Fitting a nanobody to a SLATT domain-containing protein

A helical surface lined with glutamine, asparagine and acidic side chains is awkward to grip. Water already satisfies these polar groups, so a binder must make up for the hydrogen bonds it displaces, and the nonpolar patches between them are small. That is the problem at this site on a SLATT domain-containing protein.

The target: MSLIPAGLPESHQSIAAEADRIHESALWSAQGQFEQAKLWRLINLFLGVPAAALAAISGGTALGGDLGIWPGVLALISAALTATLTTVNASRRMTQAQASANAYLQLQTAARQFLTIDLADLTREDARDALRNLTNSRDELNKTSDPPGRLAYKKSKKNISGGGQNYSADGDE

The starting nanobody: QVQLQESGGGLVQAGGSLRLSCAVSGITVDLLIVYWYRQAPGKQRELVAIIYLFGYISYADSAKGRFTISRDNTKNTVYLQMDNLKPEDTAVYYCNAVYAPDNYWGQGTQVTVSS

Here is the predicted structure of the unmutated complex.
């Protein structure tokens, strides 16, 4: 969706176009990071909750009597789930993705505010300077953010398309 | 919850200086893009200065050379140092911060510059 205001001076049009690109790019990156955070939250729950439950049941049944190998089997399953969760570090990855998503949304909102409120009232030099700072902020975020996984990428693309944004896909399917 | 509180406004003679403060609570100020806007009576609100996530700074033409925006992470505060004030700088100054999905606004602080 283009946010370039009508009646913008010709001197500002290329600046507006690049800022609109930053706005769209930041929205896309934020959605990818939010979907990545959601997936890591689900992984954390689906491994962590069963692991804790099986450990509790295993301990309870081991203390309660002769149930053969079942307390040991449950303990081994719980340990495998816990080891998997620790190895992928799902909780940390979730928190990192959420922080990155919020930063990209801040950049997206700043680009929108620039396009819709500030740009028309700035001189060309001031508008160019503000665009440079938006670009610098995007580049720093891109350096410090984890790229989204394939599932998060597919969900973010679906969310953006469902929001009514003009679609210009090259049809690689 | 992100909250912004401006302070430091007041009455000053032309040619004087004021330093406005935007105290931020609920979040570390270096995670915000912080704006200073001003609105004179009967006029539209106009941008004064911006400080971006990594400390990049932009000024509106009316502020260049006279105003300085800065951020103090230890006090969690953004400052607007206003030097060589003129009567046309008389306005309510607002601190605005972006922390997605929302924008946050302070209540504003009045700056009055007498001739």
């Amino acid at each position: 969706m283009s946010l370039i205001p009508a009646g913008l001076p010709e001197s500002h049009q290329s600046i507006a176009a690049e800022a609109d690109r930053i706005h769209e790019s930041a929205l896309w990156s934020a959605q990818g990071q939010f979907e990545q955070a959601k997936l890591w939250r689900l992984i954390n729950l689906f491994l962590g909750v069963p692991a804790a439950a099986l450990a509790a049941i295993s301990g309870g049944t081991a203390l309660g009597g002769d149930l053969g190998i079942w307390p040991g089997v449950l303990a081994l399953i719980s340990a495998a789930l816990t080891a998997t969760l620790t190895t992928v570090n799902a909780s940390r990855r979730m928190t990192q993705a959420q922080a990155s998503a919020n930063a990209y949304l801040q950049l997206q909102t700043a680009a929108r505010q620039f396009l819709t409120i500030d740009l028309a009232d700035l001189t060309r030099e001031d508008a160019r300077d503000a665009l440079r700072n938006l670009t610098n902020s995007r580049d720093e975020l891109n350096k410090t953010s984890d790229p989204p996984g394939r599932l998060a990428y597919k969900k973010s693309k679906k969310n953006i398309s469902g929001g009514g944004q003009n679609y210009s896909a090259d049809g690689d399917e | 919850q992100v909250q912004l509180q401006e302070s430091g406004g007041g009455l000053v003679q032309a040619g004087g200086s004021l330093r406005l403060s935007c105290a931020v609570s609920g979040i570390t100020v270096d995670l915000l893009i912080v704006y200073w806007y001003r609105q004179a009576p009967g006029k539209q609100r106009e941008l004064v200065a911006i400080i971006y996530l990594f400390g990049y700074i932009s000024y509106a033409d009316s502020a260049k050379g006279r105003f300085t925006i800065s951020r103090d992470n230890t006090k969690n505060t953004v400052y607007l140092q206003m030097d060589n004030l003129k009567p046309e700088d008389t306005a309510v100054y607002y601190c605005n911060a972006v922390y997605a999905p929302d924008n946050y606004w302070g209540q504003g602080t009045q700056v009055t510059v007498s001739s």

All structures and binding effects here are model predictions, and experiments might disagree. Numbering runs sequentially along each chain, with no antibody scheme. Every mutant is made by editing the best nanobody so far, called the template.

1. Problem: The starting nanobody has no reliable pose, so F54, in its CDR2 loop, has no contacts to go by. What does F54N do? Solution: The modelled interaction gets weaker. The mutant cannot be placed either, so no contacts explain the drop, and F54 stays.

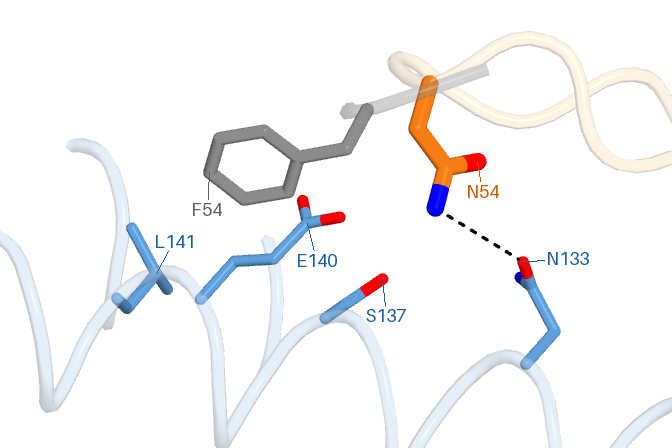
F54N, with the old side chain in gray, the new one in orange, and target N133, S137, E140 and L141 in blue. Here and below, any dashes link polar atoms that lie close in one sampled model; some don't hold up in repeat predictions, and the text doesn't count them.

2. Problem: Nearby Y56 also has no defined partners. What happens when Y56F removes its hydroxyl? Solution: The modelled interaction gets stronger, and this mutant becomes the template. A pose emerges, with F56 lying against target N133, N136 and S137. A ring can rest on polar side chains, and the hydroxyl may have been costly to bury.

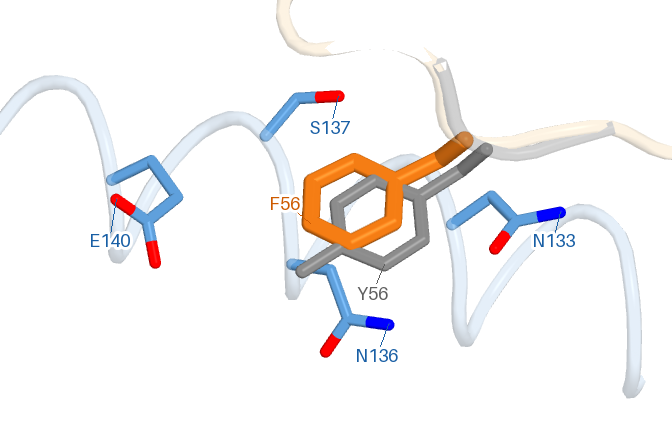
Y56F beside target N133, N136, S137 and E140.

3. Problem: F56 covers target N133, N136 and S137. How does F56M, nonpolar but flexible, compare? Solution: The modelled interaction gets far weaker. The pose becomes uncertain, perhaps because methionine cannot reproduce the ring's rigid, flat fit.

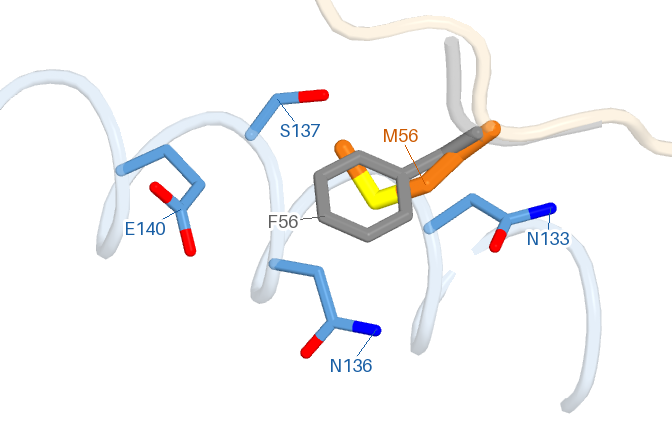
F56M with target N133, N136, S137 and E140.

4. Problem: In CDR2, Y52 touches target N133 and L134, while S58 hydrogen-bonds to target D129 and N133. What comes of Y52F+S58T? Solution: The modelled interaction strengthens, and both edits join the template. Each residue keeps its partners and adds target A130. A little more nonpolar character probably suits that alanine, though neither edit can be credited alone.

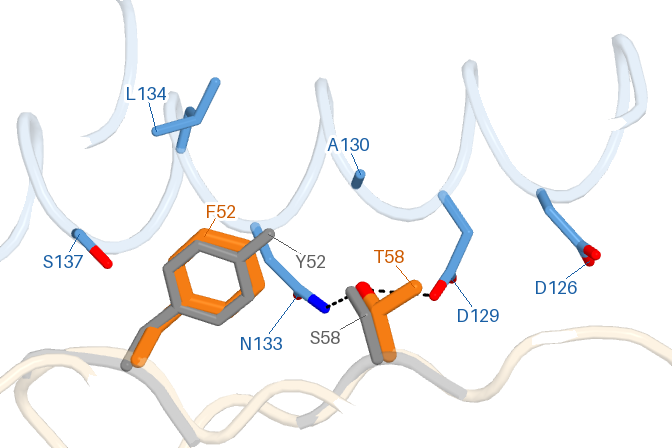
Y52F+S58T among target D129, A130, N133 and L134.

5. Problem: Y35 in CDR1 rests on target Q113, and F56 now spans target N133, N136, S137 and E140. What does Y35N+F56L do? Solution: The modelled interaction is much weaker, with no dependable pose. Removing two rings plausibly costs packing, but their shares cannot be separated.

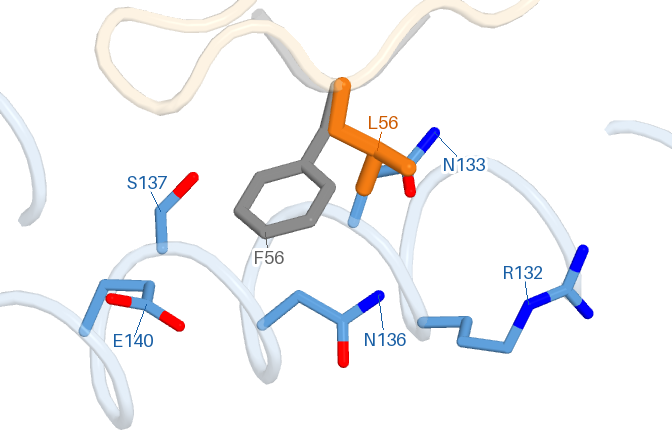
F56L laid onto the template's pose, near target N133, N136, S137 and E140.

6. Problem: F56 has those same four partners, and A100 in CDR3 touches target L105. How does F56S+A100T fare? Solution: The modelled interaction weakens sharply. The nanobody has no settled placement. Serine may leave too much of the patch uncovered, although A100T could contribute.

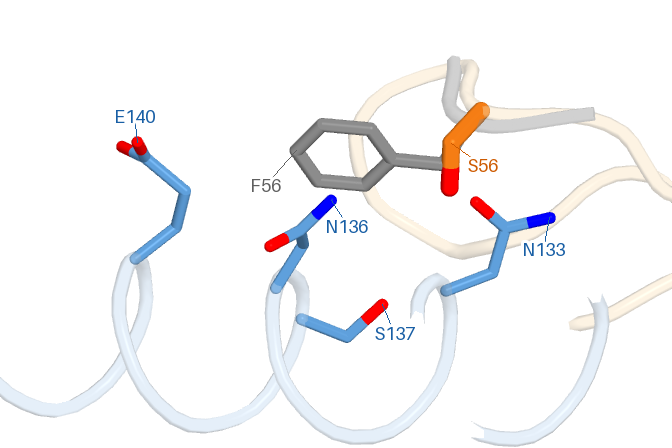
F56S facing target N133, N136, S137 and E140.

7. Problem: F52 meets target A130, N133 and L134, next to the patch under F56. What follows from F52Q+F56S? Solution: The result is a far weaker modelled interaction and no trustworthy pose. Two polar replacements probably give this part of CDR2 less reason to leave water.

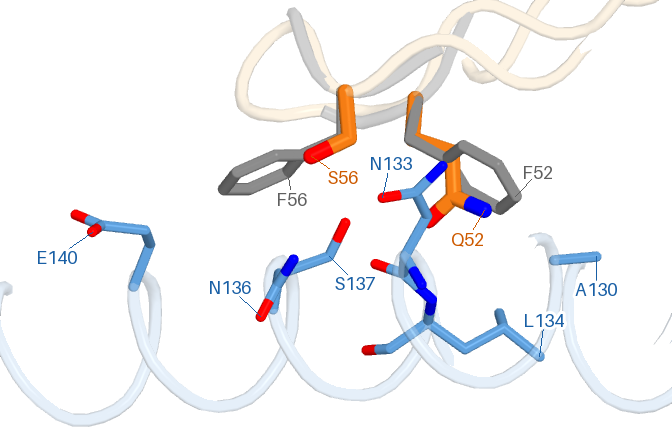
F52Q+F56S laid onto the template's pose, with target A130, N133, L134, N136, S137 and E140.

8. Problem: F56 reaches the target's acidic E140, while D102 in CDR3 has no lasting partner. What about F56K+D102N? Solution: The modelled interaction gets much weaker, and the pose is unresolved. Since D102 was making no steady contact, lysine is the likelier cause, with any attraction to E140 apparently failing to repay the lost packing.

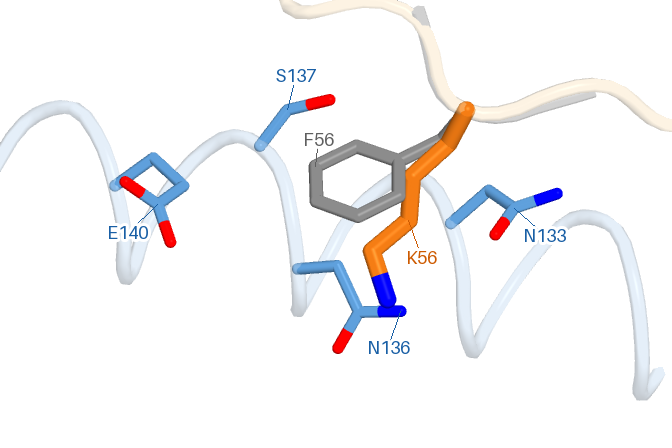
F56K laid onto the template's pose, by target N133, N136, S137 and E140.

9. Problem: In CDR3, V98 touches target T109, and P101 makes no consistent contact. What does V98I+P101Q change? Solution: The modelled interaction gets stronger, and the template takes both edits. I98 sits against target Q106, T109 and A110, with a backbone hydrogen bond to Q106, while Q101 reaches target L105. The binder's A100 trades L105 for N102 and gains a backbone bond to T109, as its Y99 leaves Q106. The gain may come from the whole loop reseating.

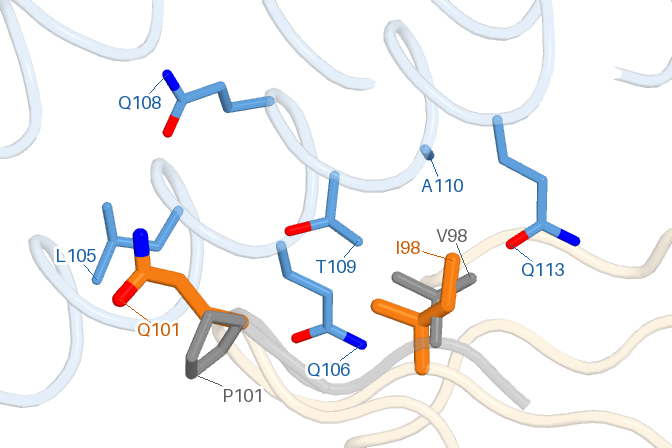
V98I+P101Q with target L105, Q106, T109 and A110.

10. Problem: I98 lies against target Q106, T109 and A110. What is the effect of enlarging it with I98F? Solution: The modelled interaction becomes far weaker. F98 touches target T109 and Q113 but loses Q106 and A110, and hydrogen bonds from binder A100 to T109 and binder N103 to Q113 vanish. New contacts, from binder L53 to L141 and binder Y99 to N102, do not compensate. The ring probably pushes the loop out of position.

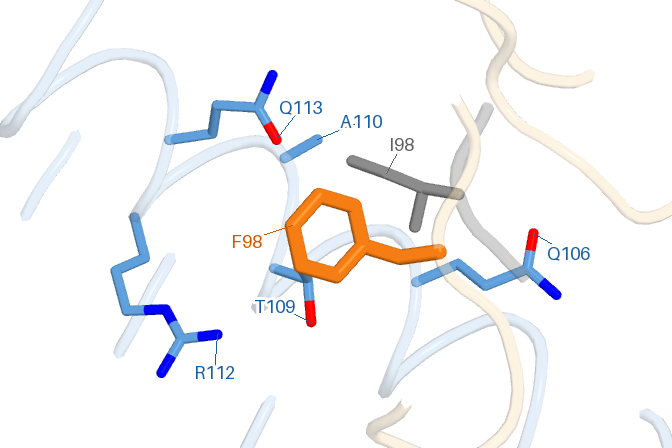
I98F near target Q106, T109, A110 and Q113.

11. Problem: L31 in CDR1 hydrogen-bonds to target Q106 through its backbone. What does the charge from L31E do? Solution: The modelled interaction is about the same, so the template stands. E31 keeps the bond, which presumably depends little on the side chain.

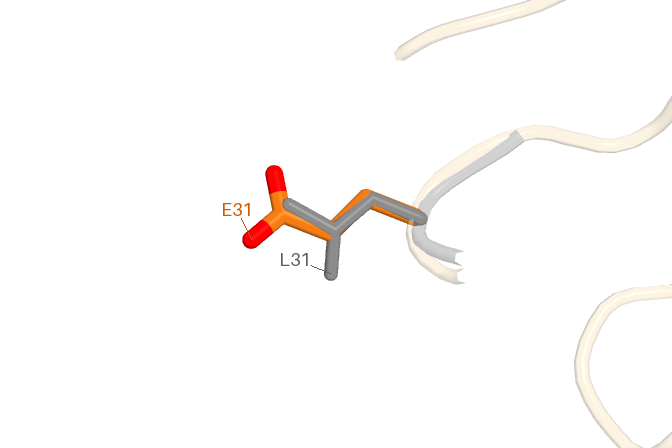
L31E, with no target residue close enough to draw.

12. Problem: Y35 leans on target Q113, and F56 on target N133, N136, S137 and E140. How does Y35I+F56Q compare? Solution: The modelled interaction weakens greatly. I35 only grazes Q113, and Q56 retains just N133. Thinner packing in two places is the likely cost.

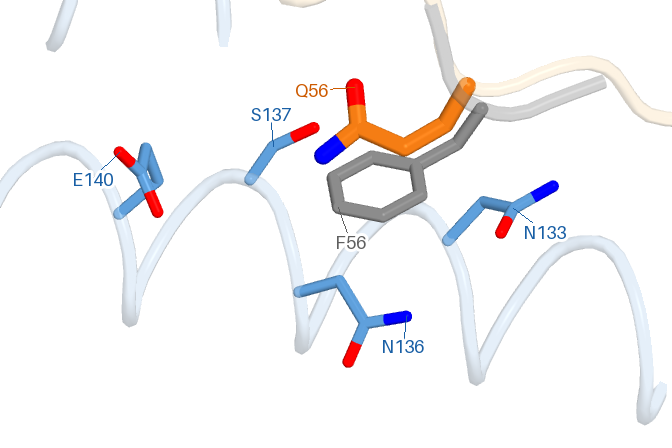
F56Q beside target N133, N136, S137 and E140.

13. Problem: F54 contacts target E140 and L141, adjoining the four residues under F56. What results from F54Y+F56T? Solution: The modelled interaction holds roughly level, and neither edit is kept. Y54 touches target S137 and E140, while T56 both touches and hydrogen-bonds to target N133. That bond, the tyrosine or both may offset the missing ring.

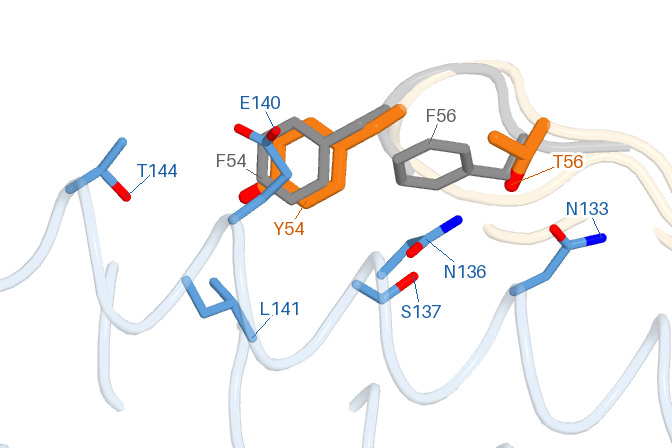
F54Y+F56T with target N133, S137, E140 and L141.

14. Problem: I33 in CDR1 touches target Q106, and F54 sits on target E140 and L141. What does I33Q+F54Y bring? Solution: Little changes in the modelled interaction, and the template remains. Q33 brushes target Q106 and A110, Y54 adds target S137, and the backbone bond to Q106 passes from binder I98 to A100. The edits could be neutral or could cancel.

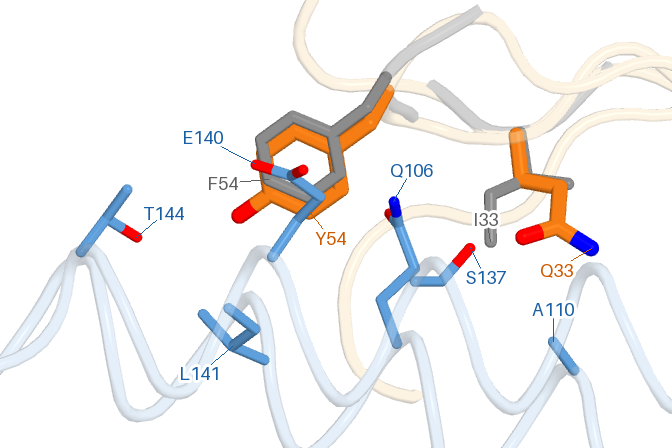
I33Q+F54Y with target Q106, A110, S137, E140 and L141.

15. Problem: Y35 meets target Q113, and F54 meets target E140 and L141. What happens with Y35T+F54R? Solution: The modelled interaction gets far weaker, and no clear pose survives. Arginine could in principle pair with E140, but losing one or both rings seems to matter more.

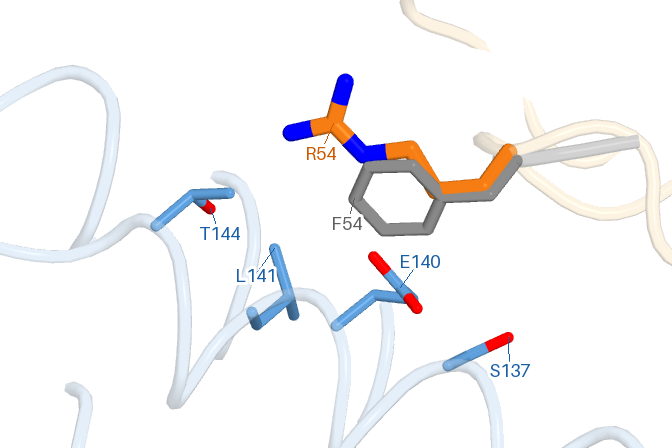
F54R near target S137, E140, L141 and T144.

16. Problem: I33 rests against target Q106. What does I33Q do alone? Solution: The modelled interaction is essentially unchanged, and the edit is not kept. Q33 again skims target Q106 and A110, the backbone bond again moves to binder A100, and target S137 passes from F56 to F54. This suggests that both edits in mutant 14 are near neutral.

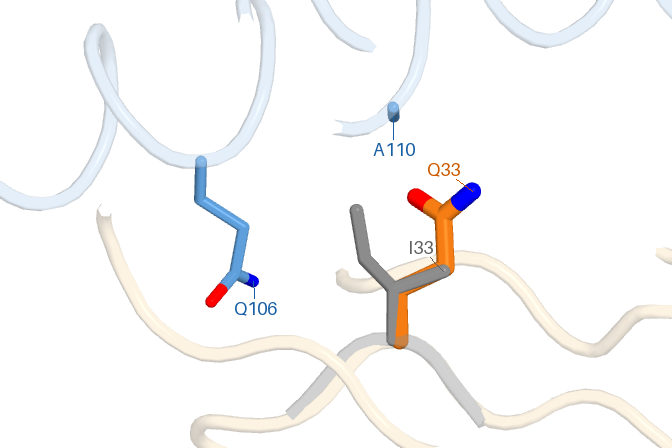
I33Q beside target Q106 and A110.

The best design is mutant 9, which carries Y52F+Y56F+S58T+V98I+P101Q. Its modelled interaction is far stronger than the starting nanobody's, and its interface is predicted with moderate confidence.

Its sequence: QVQLQESGGGLVQAGGSLRLSCAVSGITVDLLIVYWYRQAPGKQRELVAIIFLFGFITYADSAKGRFTISRDNTKNTVYLQMDNLKPEDTAVYYCNAIYAQDNYWGQGTQVTVSS

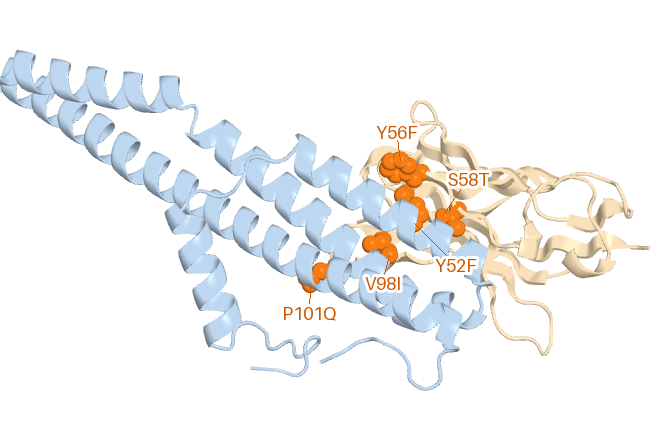
The final complex, with the target in pale blue, the binder in pale orange and the side chains that differ from the start as orange spheres.

So what does this target want? In CDR2, the predictions favor rings at 52, 54 and 56 lying along the target helix from N133 to L141, with T58 hydrogen-bonding to D129 and N133. Phenylalanine at 56 has the clearest support, beating tyrosine and methionine in single edits. Of the other mutants there, only threonine paired with Y54 keeps level.

In CDR3, they favor a medium-sized, branched side chain at 98, with isoleucine fitting against target Q106, T109 and A110 in the company of Q101. Binder Y35, Y37, N96 and N103 surround target Q113, and framework K64 forms a salt bridge with target D126, though of these only Y35 is ever edited. Binder positions 31 and 33 tolerate the polar residues tried.

The predictions argue against a bulky ring at 98 and flexible chains or serine at 56. They also disfavor giving up the rings at 35, 52 or 54, with the caution that most of that evidence comes from paired edits.